Designing a minibinder against a Peptoniphilus PF11148 family protein

A phenylalanine juts from a helix of the target, a PF11148 family protein from Peptoniphilus, and meets two helices of a 76-residue minibinder. Around it lie more phenylalanines and loops carrying polar and charged side chains.

Target sequence: MITKRSVRFRLKDETAKVFSVTFDNPKEDIKQADIAAFNSFVMENDIFRPYGAKVASLVGAELVTVTRTDIK

Starting binder: MEEDKQRARNALEVLRNSGRADERILRVLDRIERKVNEATSEAELDGLFADIADVFMFLLQSGDPEEKPSARVTLQ

This is the structural model for those sequences.
């Protein structure tokens, strides 16, 4: 049995285009405070511009869990 | 291009000043900064911004400096 966990942040830029940033292996107890810290770091330092425009807002964040089990 | 490099340097400085980076992480930040200074394309810098985000998420998540998250940017 293999379980993979990731956190996906959906971000909207100043032209209203949406993109996602996904991080593998988030800590087990990721909290809203962690989501807010990421959003602040990204927005204050302007580190992502995949469409050329600055990030304007966080649309949402989700924990994605994938479990794979071998079938005998 | 130089404006993008300065943005990257500024972000690295935030991480250095976070108070959470140990000696191993400081060496990682130094390596990333060296690559920022040597970068010759926007694609290289985009990858380095993802590396900076990875370090930030690592500092949020764990005290184990050997384990690094991997960021993937997905366009709409």
């Amino acid at each position: 049995m293999i379980t993979k966990r990731s956190v996906r942040f959906r971000l909207k830029d100043e032209t209203a285009k949406v993109f996602s940033v996904t991080f593998d292996n988030p800590k087990e107890d990721i909290k809203q405070a962690d989501i807010a810290a990421f959003n602040s770091f990204v927005m204050e330092n302007d580190i992502f511009r995949p469409y050329g425009a600055k990030v304007a807002s966080l649309v949402g964040a989700e924990l994605v869990t994938v479990t794979r089990t071998d079938i005998k | 291009m130089e404006e993008d490099k300065q943005r990257a340097r500024n972000a690295l400085e935030v991480l250095r000043n976070s108070g959470r980076a140990d000696e191993r992480i400081l060496r990682v930040l130094d390596r990333i900064e060296r690559k920022v200074n040597e970068a010759t394309s926007e694609a290289e810098l985009d990858g380095l911004f993802a590396d900076i985000a990875d370090v930030f998420m690592f500092l949020l998540q764990s005290g184990d400096p050997e384990e690094k998250p991997s960021a993937r940017v997905t366009l709409q």

That residue is the target's Phe41. Every structure and binding effect here is computed rather than measured, so each is at best a plausible estimate. Each design is compared with the reference, the best binder so far, beginning with the starting sequence. All changes are in the binder.

Q: With Q61L and T74Y, does the binder lose grip on the target?

A: No, its predicted grip tightens greatly. In binder helix 3, Gln61 lies against target Pro26 and Lys27, whereas Leu61 reaches target Phe9 and Phe23, plausibly good company for a nonpolar side chain, and bonds to Lys27 backbone to backbone. Binder Tyr74 keeps the threonine's backbone hydrogen bond with target Ser20 and adds contact with Thr22. The credit cannot be divided, and both changes enter the reference.

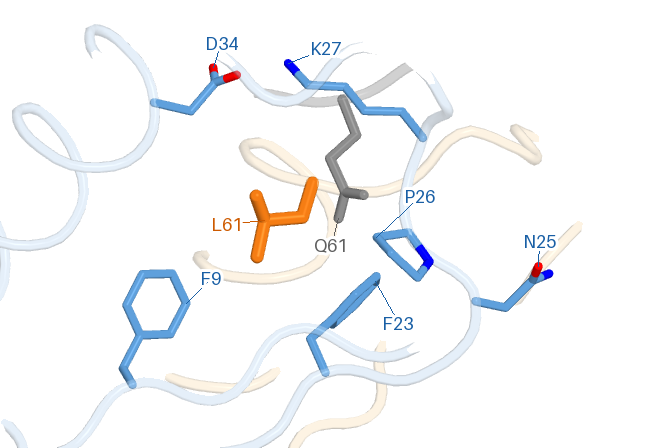
Q61L near target Phe9, Phe23 and Lys27, with the old side chain gray, the new one orange and target residues blue. The close-ups each come from a single predicted structure, whose polar contacts are dashed; the text counts only contacts that most of the models share.

Q: Suppose someone swaps in M57H. Is that an upgrade for binding?

A: No, it is a large predicted downgrade. Met57, in binder helix 3, nestles among target Phe9, Val21, Phe23 and Phe38. Histidine keeps only Phe23 of these and hydrogen-bonds to the backbone of target Asp24. Its compact, polar ring probably suits this greasy patch poorly.

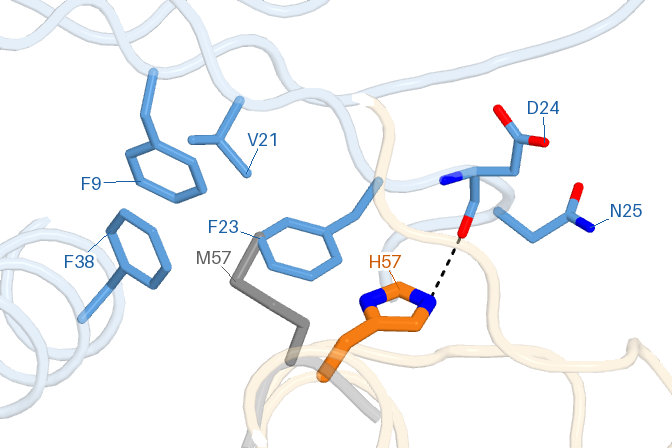
M57H beside target Phe9, Val21, Phe23, Asp24 and Phe38.

Q: Is the Q76N design worse at binding than the reference?

A: No, it is predicted to be about equivalent. The binder's terminal Gln76 only grazes the target. Asparagine rests against target Val18 and bonds through its backbone to Tyr51, but contacts at a chain end may count for little. The reference stays.

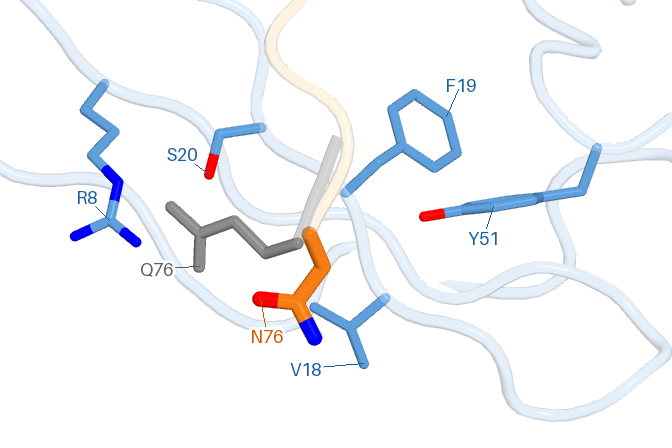
Q76N with target Val18, Ser20 and Tyr51.

Q: Would L60A with R72K be a step backward?

A: Yes, modelled binding worsens sharply. Alanine at binder position 60, in helix 3, keeps the backbone bond to target Lys27 but loses leucine's contacts with Asp34 and Phe38. In helix 4, binder Lys72 lacks the arginine's salt bridge to target Asp24. Either loss could matter.

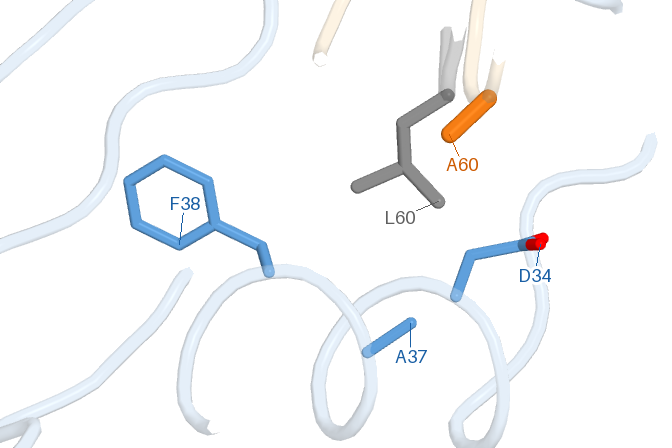
L60A with target Asp34, Ala37 and Phe38.

Q: If M57Y is made, does the binder's grip loosen?

A: No, it is expected to tighten, and the change joins the reference. Tyrosine gives up methionine's contacts with target Phe9, Val21 and Phe38, lies along Phe23, Asp24 and Pro26, and hydrogen-bonds to the Asp24 backbone. Histidine makes that bond too, so tyrosine's advantage probably involves its larger ring.

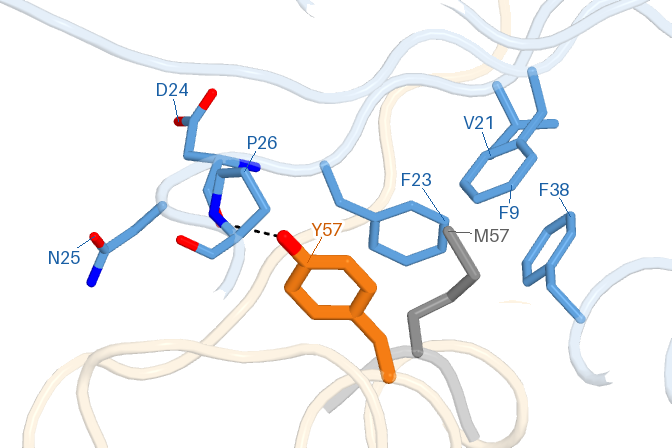
M57Y among target Phe9, Phe23, Asp24 and Pro26.

Q: Suppose D64E goes in. Does that upgrade binding?

A: No, the prediction is more of a wash, and the reference stays. Either acid in this binder loop merely brushes target Asn25, so the extra length seems to find nothing to hold.

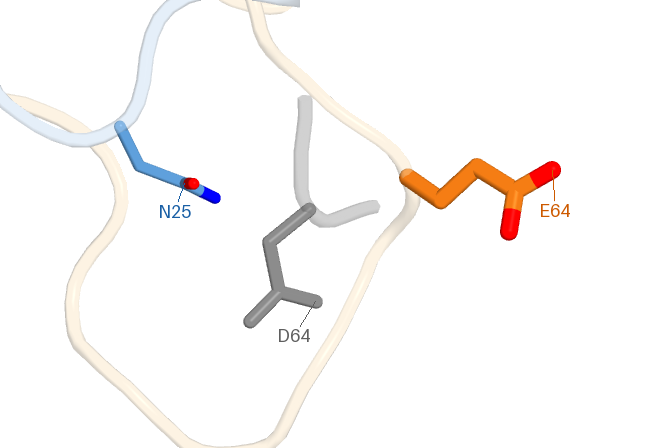
D64E near target Asn25.

Q: Does the L60F design bind worse than the reference?

A: No, it is computed to bind better and becomes the reference. Leucine and phenylalanine at this helix 3 position make the same backbone hydrogen bond to target Lys27, so the contacts do not explain the gain.

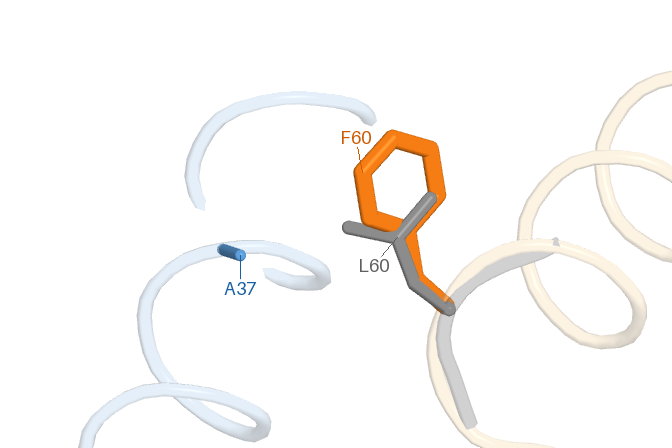
L60F beside target Ala37.

Q: Would R72Y set this binder back?

A: No, in the prediction it is more like standing still. Binder Arg72 now only skims target Asp24, and tyrosine finds no lasting contact, so there is apparently little to lose. Arginine stays.

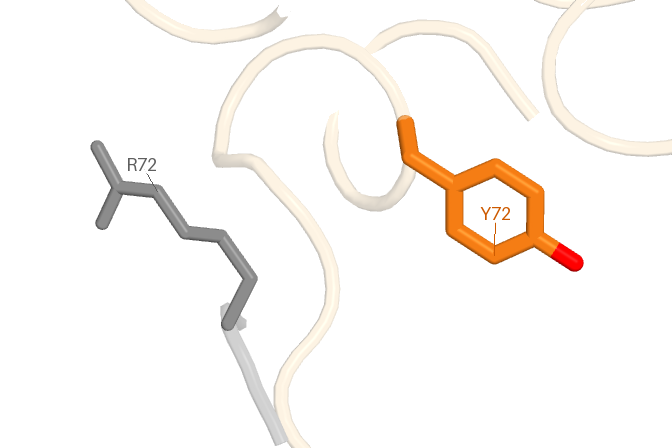
R72Y, with the old binder laid onto the new pose and no target residue close enough to draw.

Q: If F60Y and G63D are made together, does the binder lose grip?

A: Yes, its predicted grip loosens greatly. Binder Tyr60 keeps the backbone bond to target Lys27 and adds contact with Ala37. In the binder's loop, Asp63 loses glycine's backbone pairing with target Asn25, instead touching Lys27 and bonding to the Glu28 backbone. It also approaches the like charge of target Asp29. Lost pairing and repulsion may contribute, but neither change is isolated.

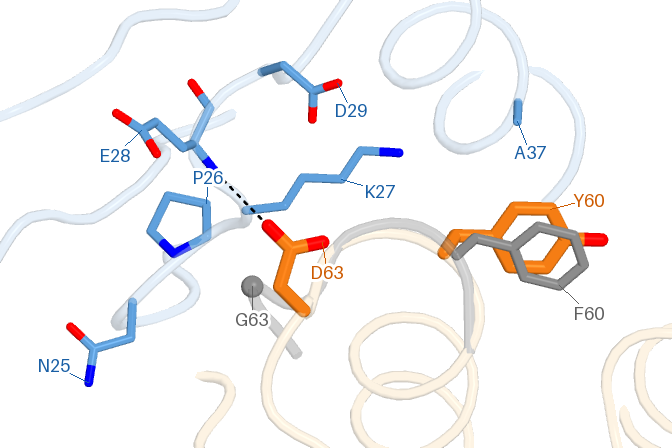
G63D and F60Y with target Asn25, Lys27, Glu28, Asp29 and Ala37.

Q: Suppose someone swaps in L61A and G63L. Is that an upgrade?

A: No, it is a steep downgrade in computed binding. Binder Ala61 loses leucine's contact with target Asp34 and its backbone bond with Lys27. Binder Leu63 leans on target Asn25 and Pro26 but lacks glycine's backbone bond with Asn25. Together the changes appear to unfasten the binder from this target loop.

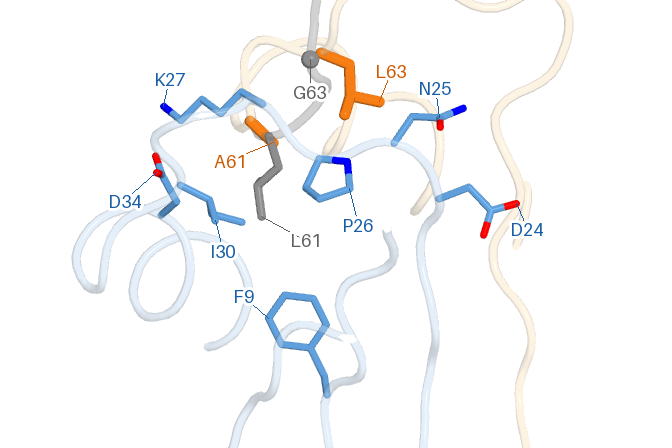
L61A and G63L with target Asn25, Pro26, Lys27 and Asp34.

Q: Is the design with F60Y and S62D worse at binding than the reference?

A: Yes, it is predicted to be far worse. Binder position 60 keeps its bond to target Lys27, and loop position 62 stays at the fringe of target Asn25, Pro26 and Lys27. The contacts offer no explanation. Both designs containing F60Y fare badly, which casts suspicion on it without proving it responsible.

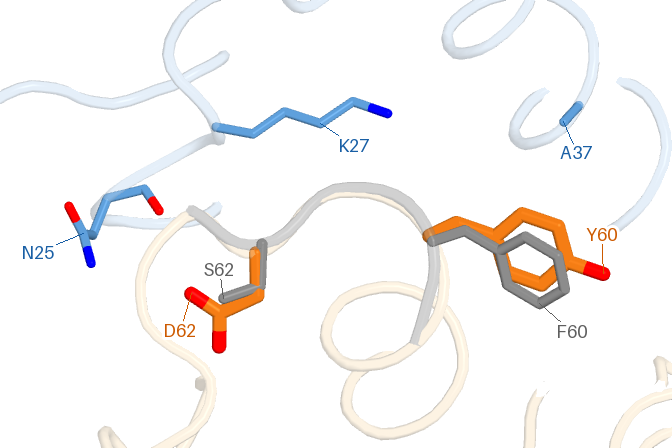
F60Y and S62D with target Asn25, Lys27 and Ala37.

Q: Would A11T be a step backward?

A: Yes, modelled binding falls a long way. Ala11, in binder helix 1, sits against target Asn45. Threonine also touches target Phe41 and Ile47, but binder Val14 loses its contact with Phe41. The branched, polar side chain may crowd a spot that fits alanine.

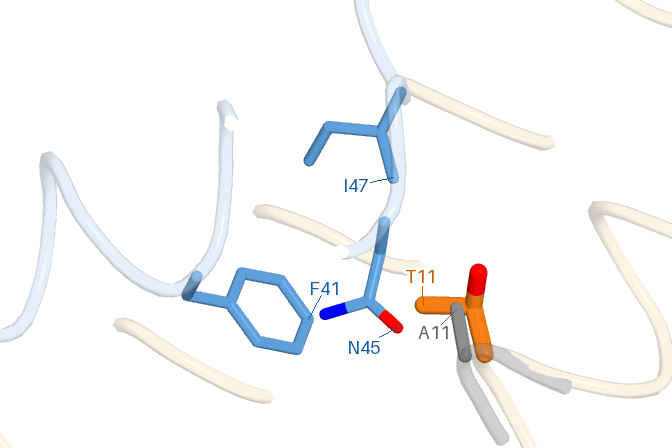
A11T among target Phe41, Asn45 and Ile47.

Q: With N10D and Y57N, does the binder's grip slacken?

A: Yes, it is expected to loosen. Binder position 10, in helix 1, hardly reaches target Asn45 either way. Binder Asn57 still touches target Phe23 but loses tyrosine's contact and hydrogen bond with Asp24. That seems the likelier cause, though the changes are not separated.

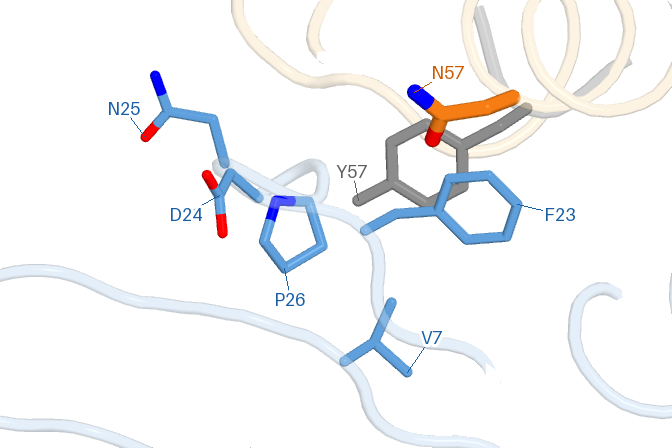
Y57N with target Phe23, Asp24 and Pro26.

Q: Suppose Y57H is swapped in alone. Is that an upgrade?

A: No, it is a major predicted downgrade. Histidine retains the contact with target Phe23 and the bond to the Asp24 backbone, but no longer rests against Asp24. The hydrogen bond apparently cannot make up for a smaller, more polar ring.

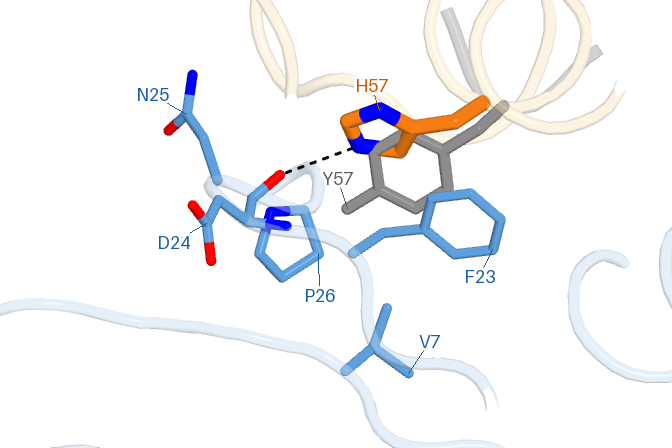
Y57H beside target Phe23, Asp24 and Asn25.

Q: Does the design with R7E and F49Y bind worse than the reference?

A: Yes, it is computed to be far worse. In the reference, binder Arg7 in helix 1 lies against target Asp46 and bonds to its backbone, while binder Phe49 in helix 3 touches target Ile47. The new design cannot be placed reliably on the target, so its contacts are unknown. Glutamate might repel Asp46, or the added hydroxyl might sit poorly by Ile47.

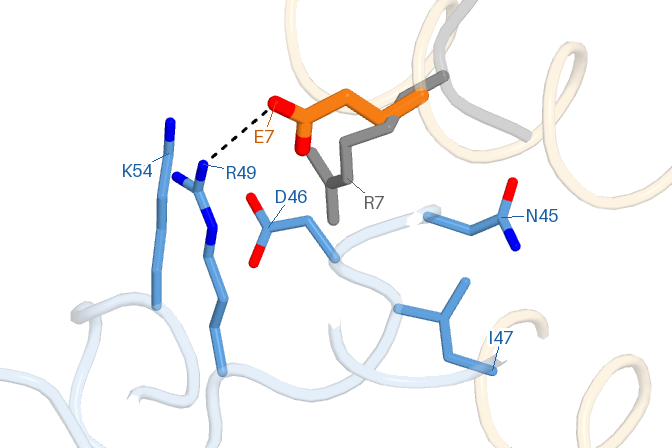
R7E with target Asp46, Ile47 and Arg49.

Q: Would A11T together with Y57H set the binder back?

A: Yes, predicted binding worsens greatly, as it does with each alone. Binder Thr11 again reaches beyond target Asn45 to Phe41 and Ile47, and binder His57 again loses tyrosine's packing against target Asp24. Neither rescues the other.

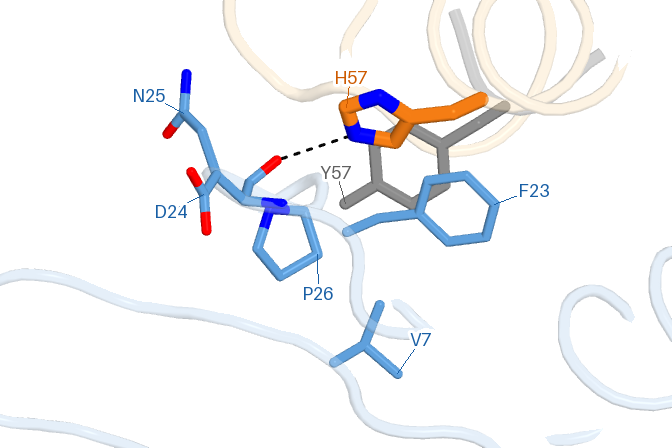
Y57H near target Val7, Phe23 and Asp24.

Q: If Y57H and L75P are made, does the binder lose grip?

A: Yes, its modelled grip weakens greatly. Binder His57 bonds to target Asp24 without tyrosine's packing there, and binder position 75 has no stable target contact before or after. Proline could disturb helix 4, but Y57H alone already produces a large loss.

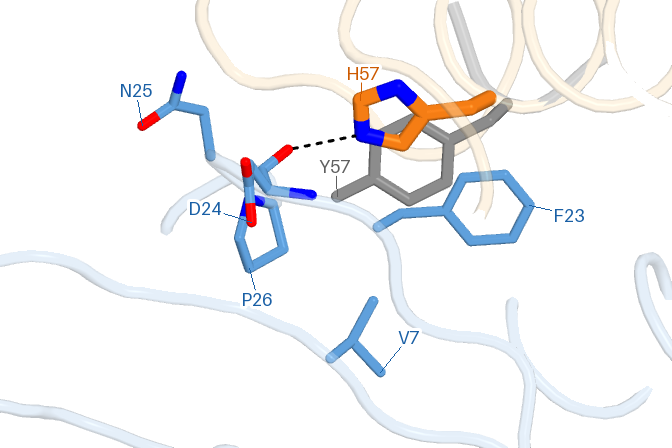
Y57H with target Phe23, Asp24 and Pro26.

The best design overall carries M57Y, L60F, Q61L and T74Y, and is predicted to bind far better than the start, with a confidently modelled interface.

Final binder: MEEDKQRARNALEVLRNSGRADERILRVLDRIERKVNEATSEAELDGLFADIADVFYFLFLSGDPEEKPSARVYLQ

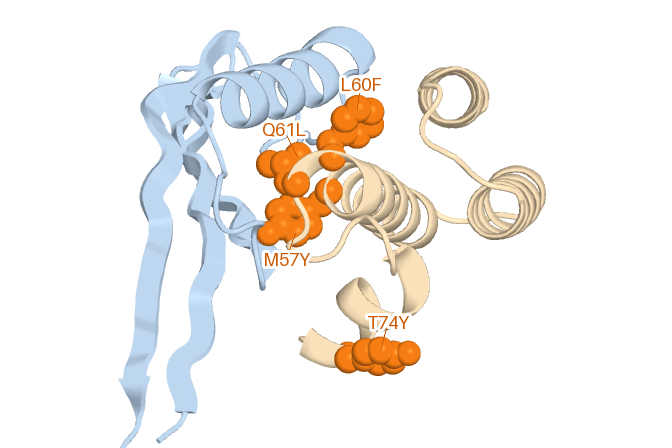
The whole final complex, with the target pale blue, the binder pale orange and side chains that differ from the start as orange spheres.

Q: What does this target want from a binder?

A: The predictions favor a nonpolar face edged with backbone hydrogen bonds. Binder Val14, Leu15, Ile52 and Phe56 gather around target Phe41, binder Phe49 and Ala53 meet target Ile47 and Phe48, and binder Arg7 holds target Asp46. At binder position 57 they favor tyrosine, whose large ring covers target Phe23 and Asp24. Binder Phe60, Leu61 and Gly63, two bulky nonpolar residues and a flexible one, fasten their backbones to target Lys27 and Asn25. Position 11 does better with small alanine than with threonine.

The predictions disfavor histidine at binder position 57, and probably asparagine. On the weaker evidence of paired changes, they also discourage alanine at 60 or 61, tyrosine at 60, aspartate at 62, replacing Gly63, and combining R7E with F49Y. The single changes at peripheral binder positions 64, 72 and 76 make little predicted difference.